# Side-chain swaps in an antibody Fv against ClpS

The starting design is an antibody Fv modelled against a largely helical surface of ClpS, the bacterial ATP-dependent Clp protease adapter protein.

Target sequence: MSGNNDRREDGSLLTRKRSKTRRPSRFKVLLHNDDFTSMEFVVAVLQQIFHMEGGRATQVMLQVHNTGIGVAGIYPHSIAETKVTQVLSAARRSEHPLQCSMEPE

Starting design: VH: QVQLVQSGAEVKKPGASVKVSCKASGYTFIGHLVHWVRQAPGQGLEWMGRINPKKGTAKYAPRLQDRVTMTRDTSTSTVYMELSSLRSEDTAVYYCARYDLFGLDYWGQGTTVTVSS VL: DVVMTQSPLSLPVTLGQPASISCKSSQSVLENKVVNFLNWFQQRPGQSPRRLIYEGSKRASGVPDRFSGSGSGTDFTLKISRVEAEDVGVYYCMQDLQEPITFGQGTRLEIK

In silico complex, binder last:
Amino acid sequence: MSGNNDRREDGSLLTRKRSKTRRPSRFKVLLHNDDFTSMEFVVAVLQQIFHMEGGRATQVMLQVHNTGIGVAGIYPHSIAETKVTQVLSAARRSEHPLQCSMEPE
Amino acid sequence: QVQLVQSGAEVKKPGASVKVSCKASGYTFIGHLVHWVRQAPGQGLEWMGRINPKKGTAKYAPRLQDRVTMTRDTSTSTVYMELSSLRSEDTAVYYCARYDLFGLDYWGQGTTVTVSS
Amino acid sequence: DVVMTQSPLSLPVTLGQPASISCKSSQSVLENKVVNFLNWFQQRPGQSPRRLIYEGSKRASGVPDRFSGSGSGTDFTLKISRVEAEDVGVYYCMQDLQEPITFGQGTRLEIK
């Protein structure tokens, strides 16, 4: 009947927790290594798009270079999409093949 | 700290060529495209093309592609723009500009090229 | 080519008053419904252009907060909330979504 069931006689408990699982999840934004994008460009992306300090940007760039992937930031869905688009557009305009993706935290 | 310093003013006759230099400093030269934009007296801005200084490859505005050549010298961090078969309508200030992640962020001081008989 | 059309082309303004400049593109400069490839430049007399706004609305470093950009897709506006004497010059919009990169015709801002 009422799908909004606030029951406590234990049938109940089933539904209260579910509504909170519908909040937007946070997403990692990931940079992927390739053999052609310069390390300096990756550092610039991390500093200018992700607002990292230079030391941290260098560390993340080295992580991308050495392990194949690095986390550039964690954001709500819409902000993560914006960051991915900004990286891919900057890479294309600078003629770098840098890849960028997002995935749930 | 980023600077783009261009060569001095030039006066040319119709039919000649001009080569303008743009020396970059304060950043990793091969990490950014360099664009060329010109401005005729009292007129707006016209994009001429851009060069990838790592690869040495360029793309040109279609209106100019038969007459413009862009090159670079990585050992001196310098890009060059050469415009041939000059006409009076090529009289302009010529700018180089660095392309950052978001567009043209630093511009050279400009080089005045005057084409007159 | 993407044609960029500014209005007005001449803008006399009283010191301390607001100014508004329109830029319209012949094609959308919004990529993936997320990023507008629209920039605003200021060119003071005798100087090179200086970037004011990128991505339609974001102020470049060192640009006073009296400058703001708005709009999306094909219609963009640059506003100066209170014009100062140093704001005299020519203002250009530019799209960099597609090559050739194209500029508006320029708007000359003058103090009356």

Every structure and binding outcome here is a computed prediction, not a measurement. Numbering runs sequentially along each chain; binder residues are marked heavy or light, and the rest belong to the target.

Heavy Leu101, in CDR-H3, rests on a mostly hydrophobic patch formed by target Phe41, Ala44, Val45, Gln48, Ile49 and Ala90. Heavy Tyr99 and light Phe37 both lie against target Arg93, while heavy Arg50 and heavy Asn52 engage Glu95. CDR-L1 follows the target helix from Thr82 to Arg93.

## Heavy Leu33→Asp

What does this swap do to binding? It is predicted to impair it. Heavy Leu33, in CDR-H1, sits against target Ser94, and the aspartate design yields no reliable pose. An acid may be unwelcome so near Glu95. The start remains the running best.

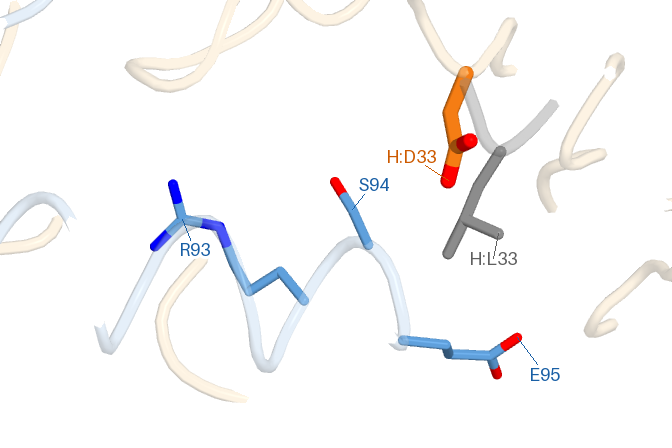
Heavy Leu33→Asp, with the old side chain gray, the new one orange, and target Arg93, Ser94 and Glu95 blue. Here and below, any dashes link polar atoms that lie close in one sampled model; the text goes by what most predictions agree on, which may be fewer bonds.

## Light Val34→Tyr

Does tyrosine here reduce binding? No, it increases predicted binding. In CDR-L1, valine touches only target Thr82, whereas tyrosine also covers Ser78 and Glu81 and hydrogen-bonds to the latter. Its longer reach along the helix probably helps. This design becomes the running best.

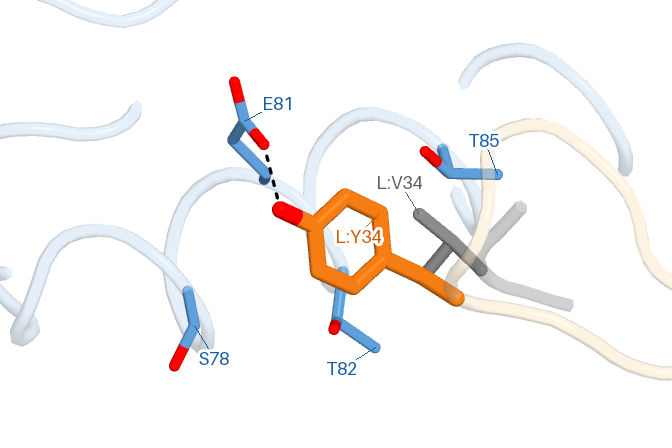
Light Val34→Tyr beside target Ser78, Glu81, Thr82 and Thr85.

## Heavy Leu101→Gln

Would glutamine tighten or loosen the grip? Loosen it greatly, the model predicts. Leucine nestles among target Phe41, Ala44, Val45, Ile49 and Ala90. The glutamine design cannot be placed with confidence, plausibly because a polar amide suits this greasy patch poorly. Leucine stays.

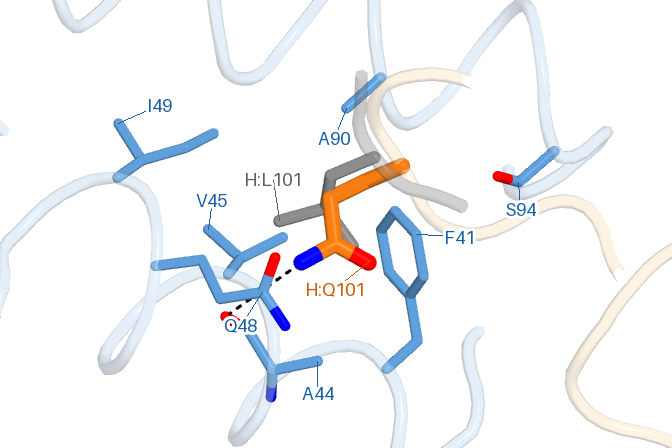
Heavy Leu101→Gln among target Phe41, Ala44, Val45, Ile49 and Ala90.

## Heavy Leu101→Tyr

How does tyrosine at the same position affect binding? It weakens predicted binding. Again no trustworthy pose emerges, so the new contacts are unknown. The hydroxyl-bearing ring may be too large for the space leucine fills, and the swap is dropped.

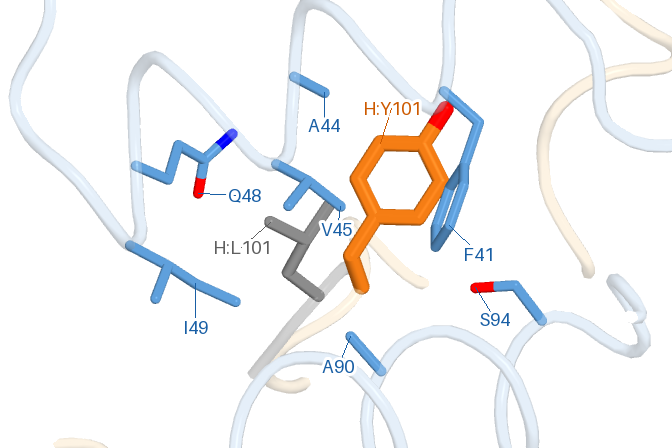
Heavy Leu101→Tyr among target Phe41, Ala44, Val45, Ile49 and Ala90.

## Heavy Leu33→Tyr

Does this swap reduce binding? Yes, predicted binding falls sharply. Leucine's contact with target Ser94 gives way to an uncertain pose. Since aspartate also fares badly, the site may prefer a moderate, nonpolar side chain. Leucine is retained.

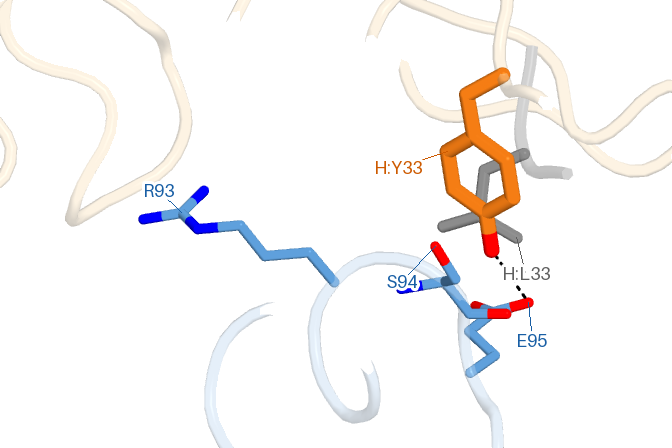
Heavy Leu33→Tyr near target Arg93, Ser94 and Glu95.

## Light Asn32→Leu

Would leucine here tighten or loosen the grip? The modelled grip is much looser. In the running best, this CDR-L1 asparagine leans on target Thr85. Leucine is similar in size but gives no dependable pose, hinting that the amide matters. The swap is set aside.

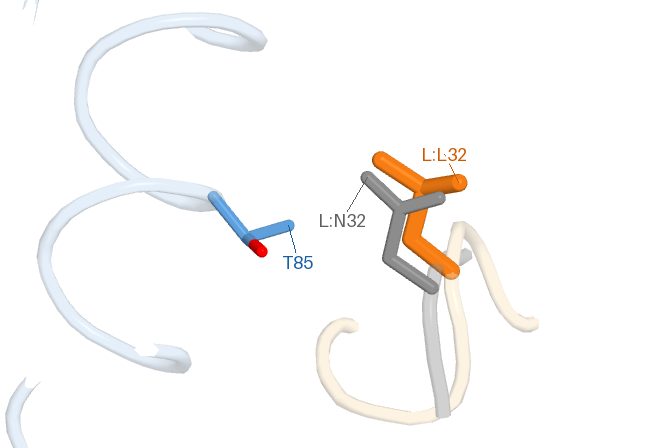
Light Asn32→Leu beside target Thr85.

## Light Glu55→Asn

What does asparagine do here? It leaves predicted binding about unchanged. The CDR-L2 glutamate lies against target Gln86 and hydrogen-bonds to it, while asparagine only grazes it. Light Val35 now meets Gln86 and may compensate. The running best keeps glutamate.

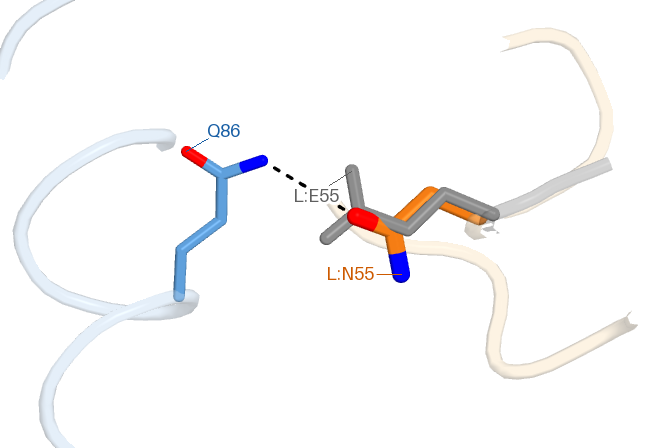
Light Glu55→Asn beside target Gln86.

## Light Asn32→Thr

Does threonine reduce binding? Yes, by a wide margin in the prediction. Asparagine touches target Thr85, but the threonine design, like the leucine one, has no convincing pose. Polarity alone seems insufficient; asparagine's particular shape may support the contact or the loop. It stays.

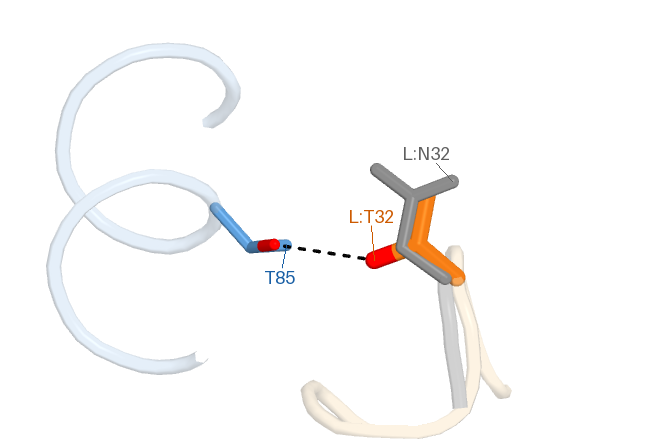
Light Asn32→Thr beside target Thr85.

## Light Phe37→Leu

Would this swap tighten or loosen the grip? Tighten it greatly, by prediction. The CDR-L1 phenylalanine touches target Ser89 and Arg93, and leucine keeps only Arg93. Elsewhere, the heavy Leu101 backbone gains a hydrogen bond to Arg93, light Asn32 gains one to Thr85, and light Val35 meets Gln86. Hydrogen bonds from light Tyr34 to Glu81 and from the light Asp96 backbone to Arg93 disappear. Removing the ring may let the whole interface settle better. This is the new running best.

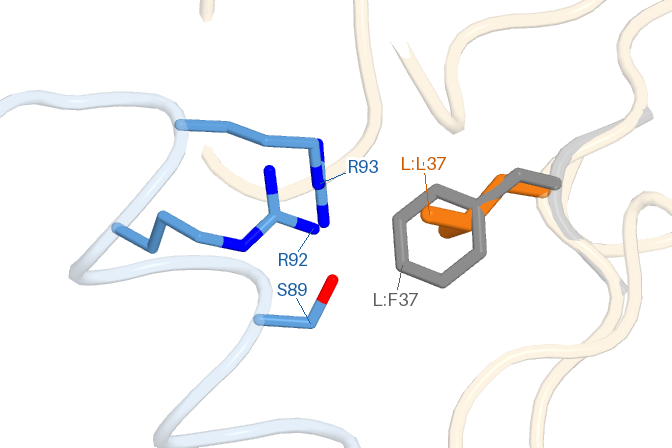
Light Phe37→Leu with target Ser89, Arg92 and Arg93.

## Light Leu37→Glu

What does glutamate do to binding? Computed binding stays about level. Glutamate still lies along target Arg93, adding a salt bridge to it and a hydrogen bond to Ser89. Light Glu31 also pairs with Arg93, but heavy Leu101 loses its Phe41 contact and its backbone bond to Arg93. Gains and losses may cancel, and leucine is kept.

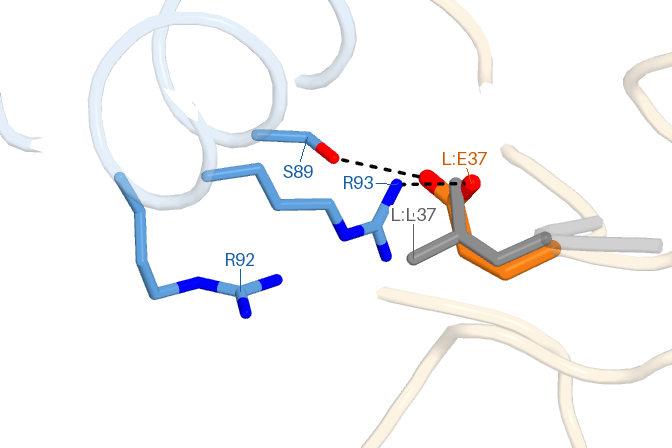
Light Leu37→Glu with target Ser89, Arg92 and Arg93.

## Heavy Leu101→Pro

Does proline reduce binding? Yes, a large drop is predicted. Proline retains target Phe41, Ala44, Ala90 and the backbone bond to Arg93, but misses Val45 and Ile49. CDR-L1 also loses contacts, although heavy Arg98 gains a salt bridge to Glu40 and the heavy Gly31 backbone bonds to His96. Incomplete coverage of the hydrophobic patch is a likely cost, and leucine remains.

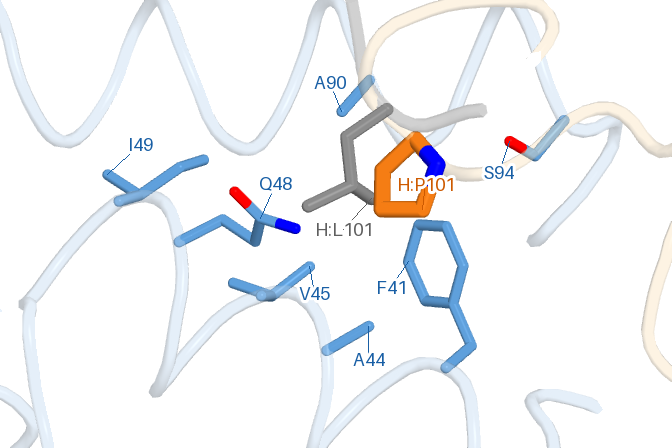
Heavy Leu101→Pro among target Phe41, Ala44, Val45, Ile49 and Ala90.

## Heavy Tyr99→Glu

Would an acid here tighten or loosen the grip? It is expected to loosen it. The CDR-H3 tyrosine presses against target Arg93 and hydrogen-bonds to it. Glutamate substitutes a salt bridge, while light Leu37 loses Arg93 and heavy Leu33 loses Glu95. Charge pairing apparently does not repay the lost packing, and the swap is dropped.

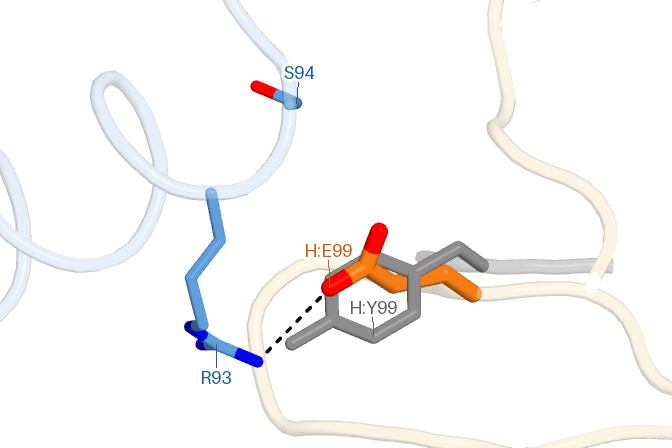
Heavy Tyr99→Glu beside target Arg93 and Ser94.

## Light Tyr34→Ser

What does serine do to binding? It severely impairs predicted binding. Tyrosine spans target Ser78, Glu81, Thr82 and Thr85 in the running best, whereas serine offers just a hydrogen bond to Thr85. Light Asn32 loses its own bond to Thr85, and light Glu55 its packing against Gln86. Serine is probably too short for this stretch of helix. Tyrosine stays.

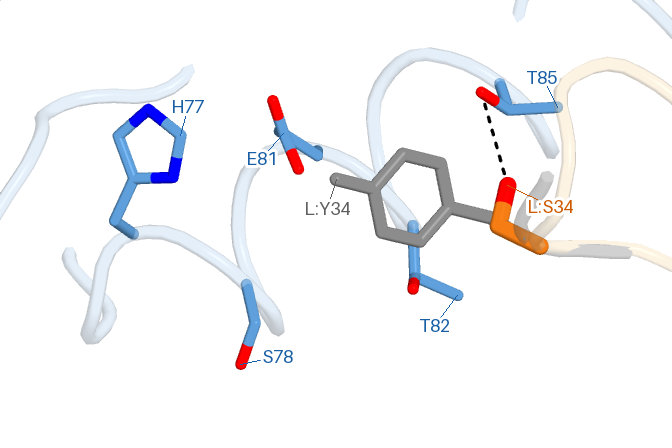
Light Tyr34→Ser along target Ser78, Glu81, Thr82 and Thr85.

## Light Leu37→Asp

Does aspartate reduce binding? Yes, in the model it does. It trades leucine's packing against target Arg93 for a salt bridge. Light Glu31 and the light Asp96 backbone also gain bonds to Arg93, while the heavy Leu101 backbone loses its own. Being shorter than glutamate, aspartate may be unable to supply both charge and packing. The running best is unchanged.

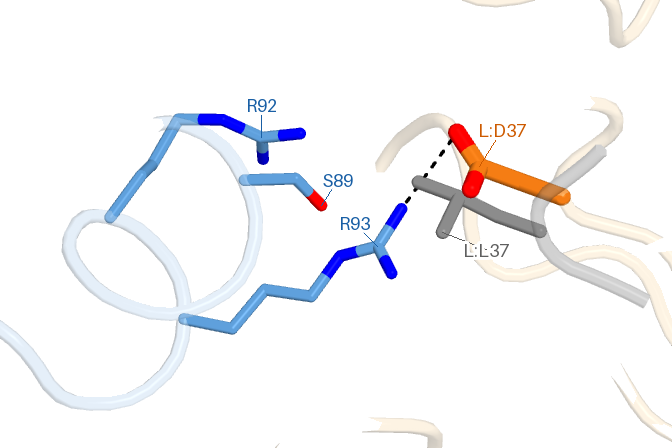
Light Leu37→Asp with target Ser89, Arg92 and Arg93.

## Heavy Tyr99→Leu

Would leucine here tighten or loosen the grip? The predicted grip tightens. Leucine gives up tyrosine's hydrogen bond but still rests against target Arg93. Heavy Thr28 gains a hydrogen bond to Glu40, and light Asn32 settles against Thr85. Together with the glutamate result, this suggests that nonpolar contact matters more here than polar bonding. The design becomes the running best.

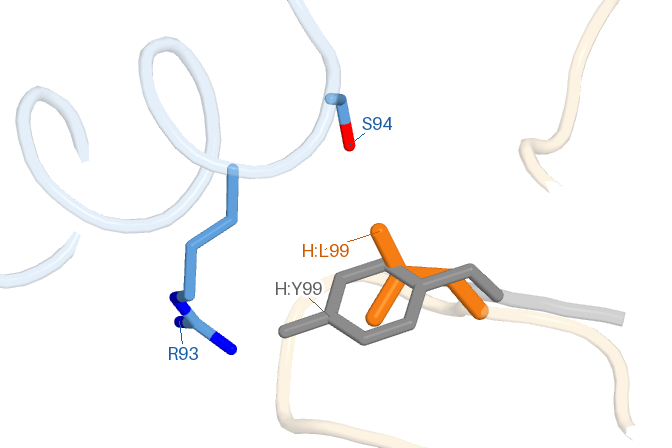
Heavy Tyr99→Leu beside target Arg93 and Ser94.

## Light Tyr34→Lys

How does lysine affect binding? Predicted binding is much the same. Tyrosine covers target Ser78, Glu81 and Thr82. Lysine stretches over Glu81, Thr82 and Thr85, hydrogen-bonds to Ser78 and forms a salt bridge with Glu81. Reach, which valine and serine lack, seems to matter more than a ring. Tyrosine is carried forward.

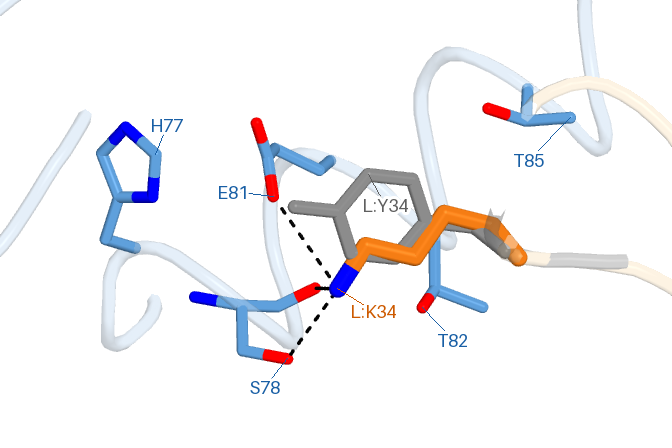
Light Tyr34→Lys along target Ser78, Glu81, Thr82 and Thr85.

## Heavy Gly103→Gln

Does adding a side chain here reduce binding? Yes, modelled binding drops steeply. The CDR-H3 glycine only brushes target Arg93. Glutamine contacts and hydrogen-bonds to Gln48, and heavy Phe102 gains Ala90, but heavy Leu99 loses Arg93 and heavy Leu101 loses Ala44 and Val45. The added bulk probably displaces the loop, and glycine is kept.

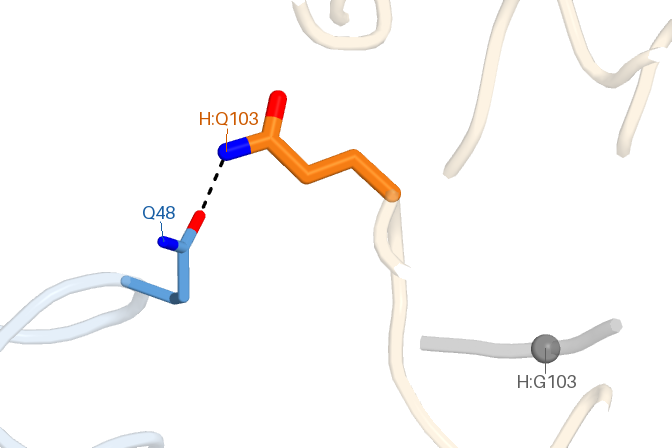
Heavy Gly103→Gln beside target Gln48, with the old binder laid onto the new pose.

## Light Val34→Tyr + light Phe37→Leu + heavy Tyr99→Leu

The best design overall carries these three swaps and is predicted to bind far better than the start, with a confidently modelled interface.

Final design: VH: QVQLVQSGAEVKKPGASVKVSCKASGYTFIGHLVHWVRQAPGQGLEWMGRINPKKGTAKYAPRLQDRVTMTRDTSTSTVYMELSSLRSEDTAVYYCARLDLFGLDYWGQGTTVTVSS VL: DVVMTQSPLSLPVTLGQPASISCKSSQSVLENKYVNLLNWFQQRPGQSPRRLIYEGSKRASGVPDRFSGSGSGTDFTLKISRVEAEDVGVYYCMQDLQEPITFGQGTRLEIK

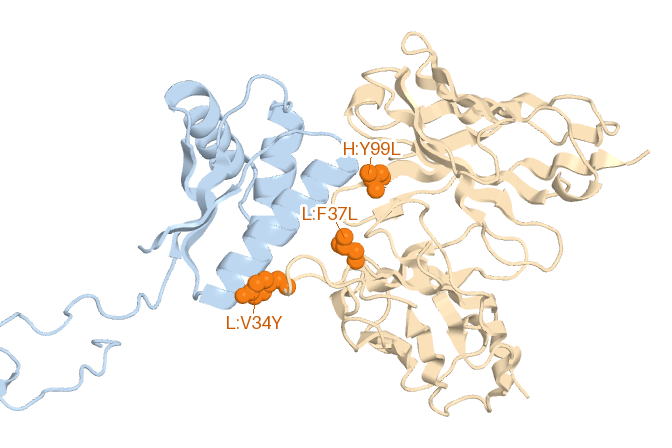
The final complex, with the target pale blue, the binder pale orange and the side chains that differ from the start as orange spheres.

## What ClpS wants from a binder

The predictions favor leucine at heavy 101, covering the target's hydrophobic patch around Phe41, Val45 and Ile49, with glycine at heavy 103. Against target Arg93, they favor leucine over an aromatic ring at both heavy 99 and light 37. Glutamate, which preserves the packing at light 37, does about as well there.

Along the target helix from Ser78 to Thr85, they favor a long side chain at light 34, either tyrosine or lysine, and asparagine at light 32. Leucine suits heavy 33, and light 55 accepts glutamate or asparagine. Salt bridges from heavy Arg50 to Glu95 and light Glu31 to Arg92 appear in both the starting and final designs, though no swap tests them.

The predictions argue against glutamine, tyrosine or proline at heavy 101, aspartate or tyrosine at heavy 33, leucine or threonine at light 32, and a short side chain at light 34. Above all, they discourage giving up close packing for an extra hydrogen bond or salt bridge.